# Substitutions in a minibinder against ribose-phosphate pyrophosphokinase 1

The target, ribose-phosphate pyrophosphokinase 1 (prs1) from Archaeoglobus fulgidus: MVILVGGTNGLMALKVAKISGLPLCYSHVDRYPDGEKYFRFASNIDGEDVVIFNSMHPNPDEIIFETLLIAETAYSNGARSVTCVFPYFAYARSLDTVKGEALPIKTVVKVLKAAGVKKIITVDFHLQENVFGVEHVDLTGMEKLAEYCLEEFSDSFTVLAPDEKAAFWAEKFAAKANCDVVALRKIRIDAENVIIDDLRTGVEGDVVIVDDIVSTGGTVCQAARIAKRAGARRVFVACTHAILARDAMMRILESGIEDIVSTDTILSPVSHVSVADVIASALS

The starting binder, 110 residues long: SPEDKIEELAQLIEKLVDRIEKLASKGDPRELLKEIYELAEAIWRLFQEALKLGNPDIAEEVIQLAEAILDLLEEIYNLARQGSPEKLRDKIKRLAELIQTLKDKLEQLS

The site draws on both ends of the target chain. One side includes the loop around T8 and N9, the helix bearing G10, L11 and L14, and the strand from Y26 to D30. The other includes the helix bearing M249 and M250 and loops carrying D247, D259 and P269.

All structures and outcomes here come from computation, not from measurement. Each mutant is made from the template, the best design so far, and compared with it.

## Q48M

Q: The model cannot place the starting binder reliably, so its Q48, in helix 2, has no known partner. What does methionine do there?

A: The mutant is probably less likely to bind, by the model. Its placement is also uncertain, so contacts offer no explanation. The template stays.

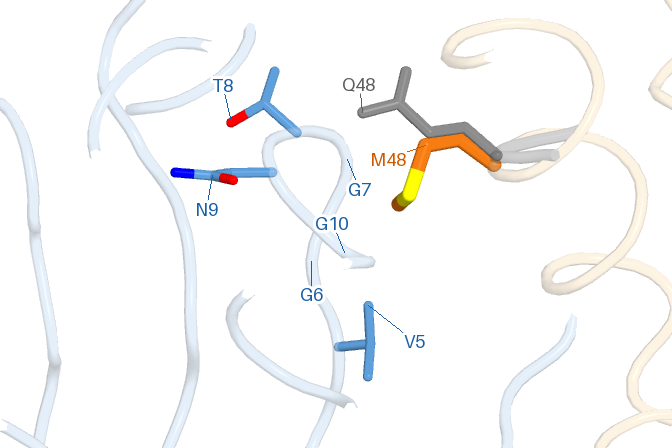
Q48M near target V5 to G10, with the old side chain gray, the new one orange and target residues blue. Throughout, dashed lines are the polar contacts of just the one model drawn; some don't hold up in repeat predictions, and the text doesn't count them.

## L73W

Q: Binder L73, in helix 3, likewise has no defined contacts. How does tryptophan fare?

A: Predicted affinity rises sharply, and this mutant becomes the template. W73 rests against target P269 and hydrogen-bonds to its backbone. Aromatic rings pair well with proline, which may help this binder settle into place.

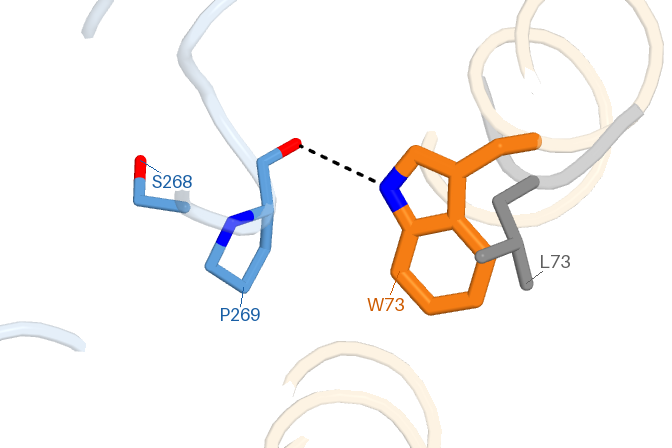
L73W beside target S268 and P269.

## R81H

Q: Binder R81, in helix 3, lies against target D259, forms a salt bridge with it and hydrogen-bonds to the backbone of E258. What if it becomes histidine?

A: Predicted affinity falls steeply, and R81 stays. The model loses its clear placement of the binder. Histidine, shorter and mostly uncharged, probably cannot replace arginine at this acidic loop.

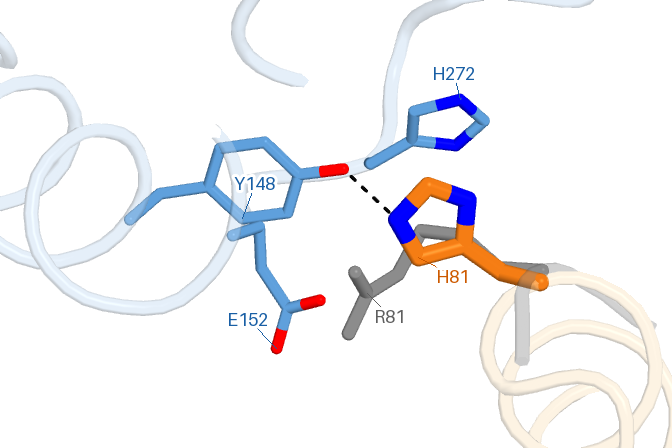
R81H with target Y148, E152 and H272, the earlier binder overlaid on the mutant's pose.

## Q48E

Q: Binder Q48 now touches target T8 and hydrogen-bonds to the backbone of G10. What follows from glutamate?

A: The mutant is more likely to bind, by the model, and becomes the template. E48 hydrogen-bonds to the backbone of target N9, and binder L51 gains contact with target V5. Backbone NH groups near the start of a helix often welcome a negative charge, a plausible reason for the gain.

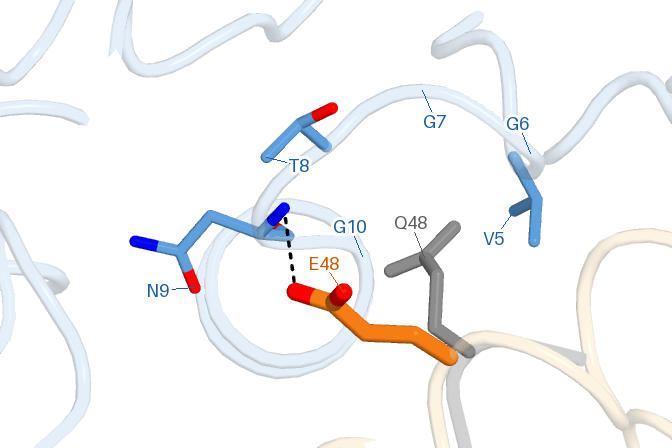
Q48E beside target V5 to G10.

## W73M

Q: Binder W73 leans on target P269. What happens with methionine instead?

A: Predicted affinity rises, and M73 is carried forward. It has no lasting target contact. Binder P2 and E48 gain contacts with target H28 and T8 respectively, while binder E67 loses its salt bridge to target K18. With E48 present, the bulky ring may be unnecessary, and removing it may let the binder sit differently.

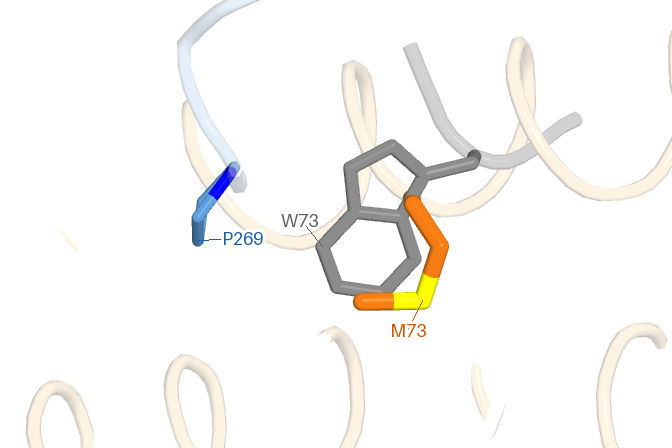
W73M near target P269.

## L51F and M73L

Q: Binder L51, in helix 2, nestles among target V5, G10 and L14, while M73 has no regular partner. What do phenylalanine at 51 and leucine at 73 bring?

A: A large fall in predicted affinity, so the template stands. F51 keeps only target L14, L73 makes no lasting contact, and binder Y77 loses its hydrogen bond to target D259. The ring may fit poorly where leucine sat, though it is not tested alone.

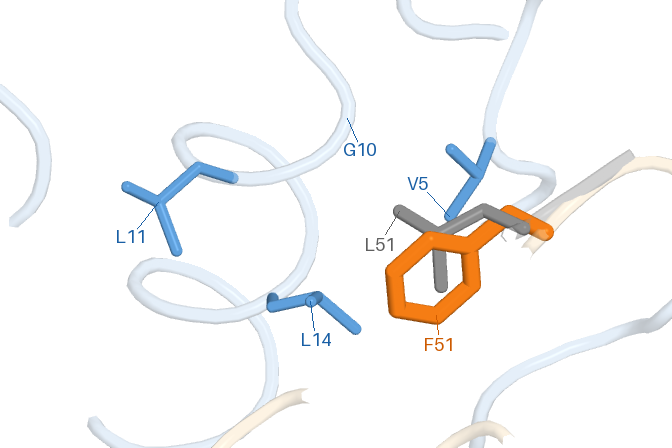
L51F among target V5, G10, L11 and L14.

## F47L and M73L

Q: Binder F47, in helix 2, only grazes target L11. What if it and the unengaged M73 both become leucine?

A: By the model, this mutant is less likely to bind, and it is set aside. L47 sits against target L11 and L73 stays free. Binder K34 gains a salt bridge to target D247, but binder A66 loses target L11 and the Y77 hydrogen bond disappears again. These shifts may cost more than they return.

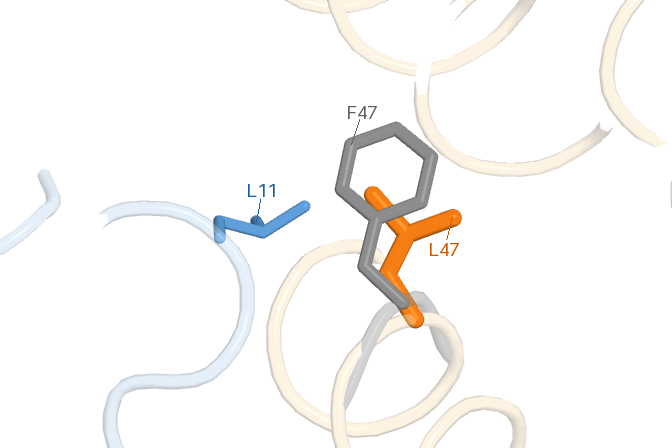
F47L beside target L11.

## N55D and M73L

Q: Neither binder N55, in a loop, nor M73 holds on to the target. How do aspartate at 55 and leucine at 73 compare?

A: Predicted affinity is about level, and the template stays. Contacts shift elsewhere, but neither new residue engages the target, which may be why the pair is tolerated.

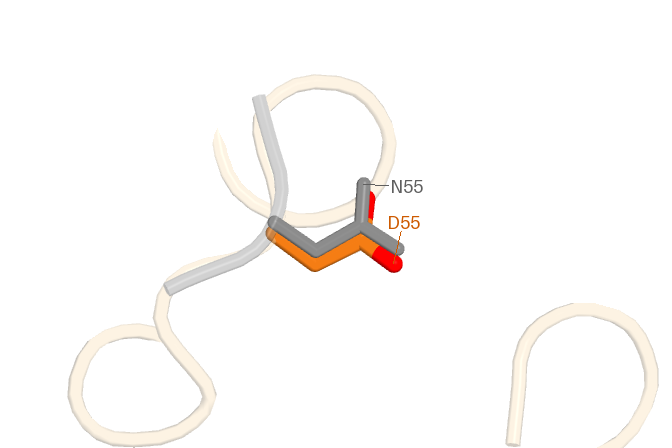
N55D, with no target residue near enough to draw.

## A59V and M73L

Q: Binder A59, in helix 3, brushes target L14 and Y26. What does valine do, together with M73L?

A: The mutant is about as likely to bind, by the model, and is not kept. V59 meets target Y26 and L73 remains free, while binder A66 loses target L11. Gains and losses may cancel.

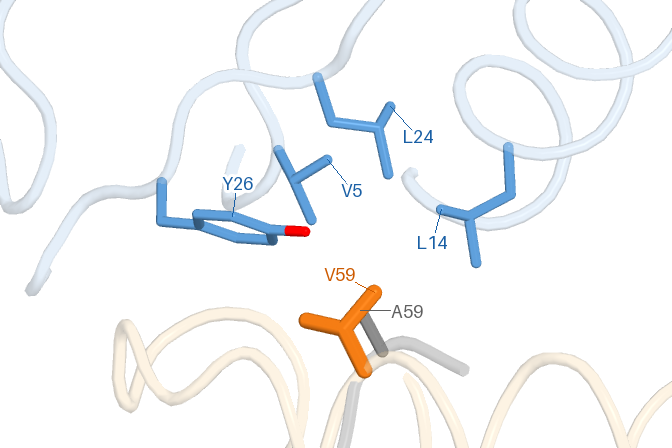
A59V near target V5, L14, L24 and Y26.

## Y37F and M73L

Q: Binder Y37, in helix 2, rests on target P269. What comes of removing its hydroxyl, alongside M73L?

A: Predicted affinity rises slightly, and both substitutions enter the template. F37 touches target M249 as well as P269, while L73 has no persistent partner. A plain ring may suit this nonpolar patch, though the gain belongs to the pair.

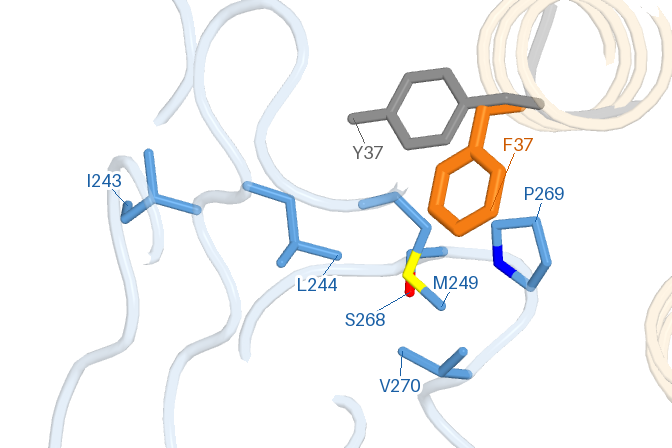
Y37F among target L244, M249, P269 and their neighbours.

## K34L and F37Y

Q: In helix 2, binder K34 forms a salt bridge with target D247, and F37 touches target M249 and P269. What if they become leucine and tyrosine?

A: The mutant is far less likely to bind, by the model, and is dropped. It can no longer be placed reliably. Losing the salt bridge is the likelier cause, since earlier templates tolerate Y37.

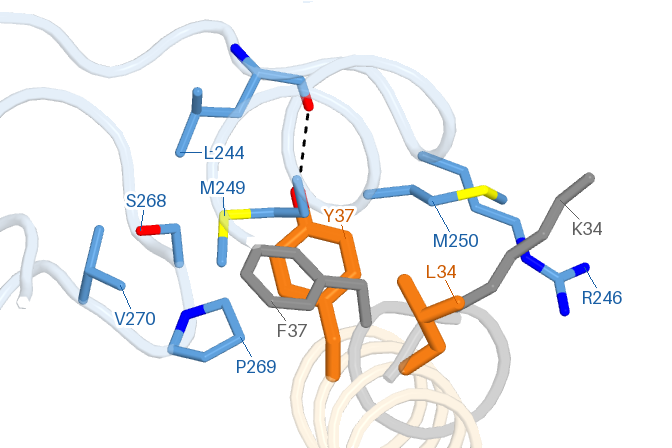
F37Y and K34L near target L244, R246, M249, M250 and P269.

## F37Y and A80L

Q: Binder A80, in helix 3, has no consistent target contact. How does leucine fare there, with F37 again changed to tyrosine?

A: Predicted affinity falls a long way, leaving the template unchanged. Y37 touches target L244, M249 and P269, and L80 finds no partner. The contacts do not explain the fall; the larger side chain might disturb the binder's own helix packing.

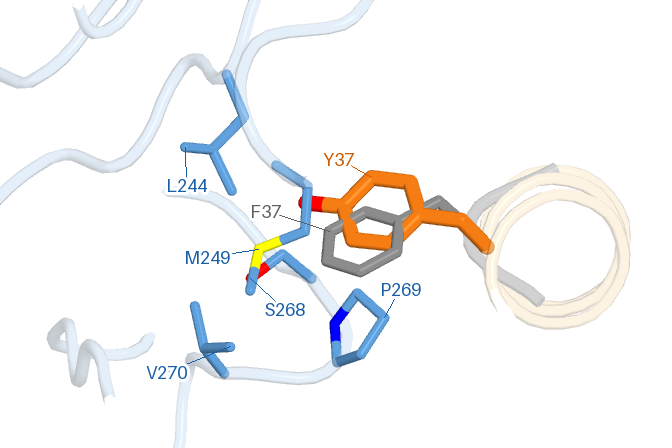
F37Y beside target L244, M249, S268, P269 and V270.

## F37Y and E48D

Q: Binder E48 touches target T8 and hydrogen-bonds to the backbone of N9. What does the shorter aspartate do, paired with F37Y?

A: Predicted affinity hardly moves, and the template is retained. D48 hydrogen-bonds to the target backbone at N9 and G10, and Y37 does so at I243 and L244. Either acid seems to suit position 48, and added hydrogen bonds need not bring a gain.

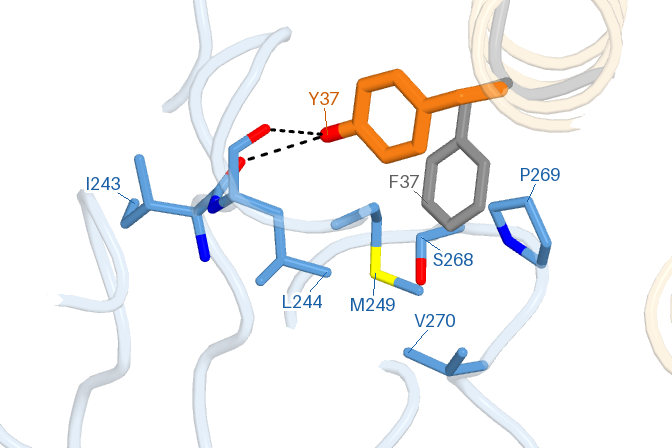
F37Y with target I243, L244, M249 and P269.

## F37Y and L70M

Q: Binder L70, in helix 3, skims target L11 and K15. What about methionine there, with F37Y?

A: By the model, binding is about as likely as before, and the template stays. M70 only brushes target L11, and Y37 rests on target P269. Position 70 seems too loosely engaged for this swap to matter.

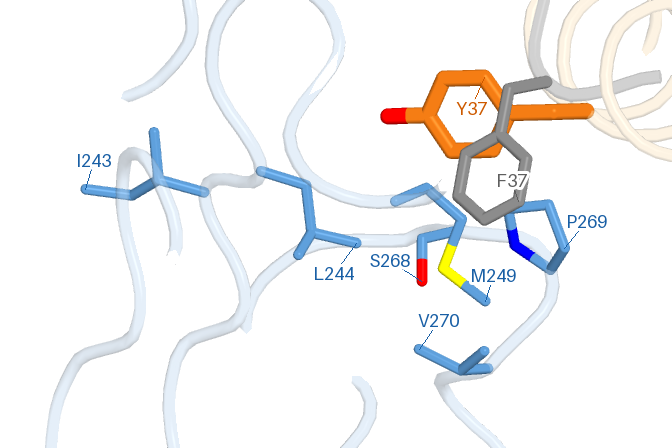
F37Y near target I243, L244, M249 and S268 to V270.

## The resulting design

The best design overall is the Y37F and M73L mutant: SPEDKIEELAQLIEKLVDRIEKLASKGDPRELLKEIFELAEAIWRLFEEALKLGNPDIAEEVIQLAEAILDLLEEIYNLARQGSPEKLRDKIKRLAELIQTLKDKLEQLS

Its predicted affinity is far above that of the start, and its interface is modelled with confidence. It differs from the start only by Y37F and Q48E, since position 73 passes through tryptophan and methionine back to leucine.

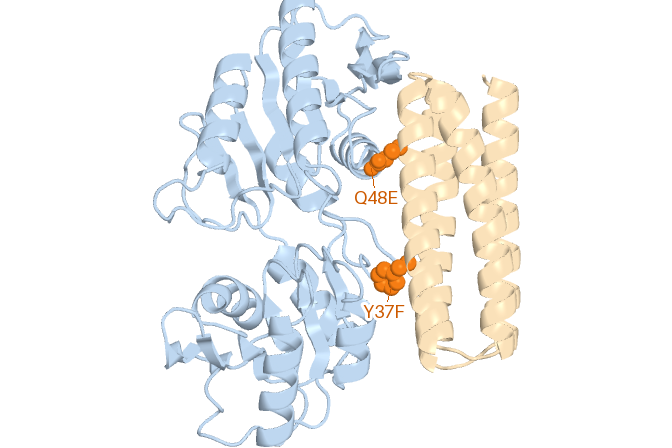
The final complex, target pale blue and binder pale orange, with the Y37F and Q48E side chains as orange spheres.

## What this target wants

On one side of the site, the predictions favor an acidic side chain at binder position 48, facing the target backbone around N9, and leucine at 51 against target V5, G10 and L14.

On the other, they favor arginine at 81 for target D259 and, judging from a paired substitution, lysine at 34 for target D247. Binder F37 and Y77 lay aromatic rings over target M249 and P269, with phenylalanine at most slightly ahead of tyrosine at 37. Position 73 needs no target contact once E48 is present.

The predictions disfavor histidine at 81 and probably methionine at 48. Mutants carrying L51F, F47L, K34L or A80L also fare worse, although each of these is seen only alongside another substitution.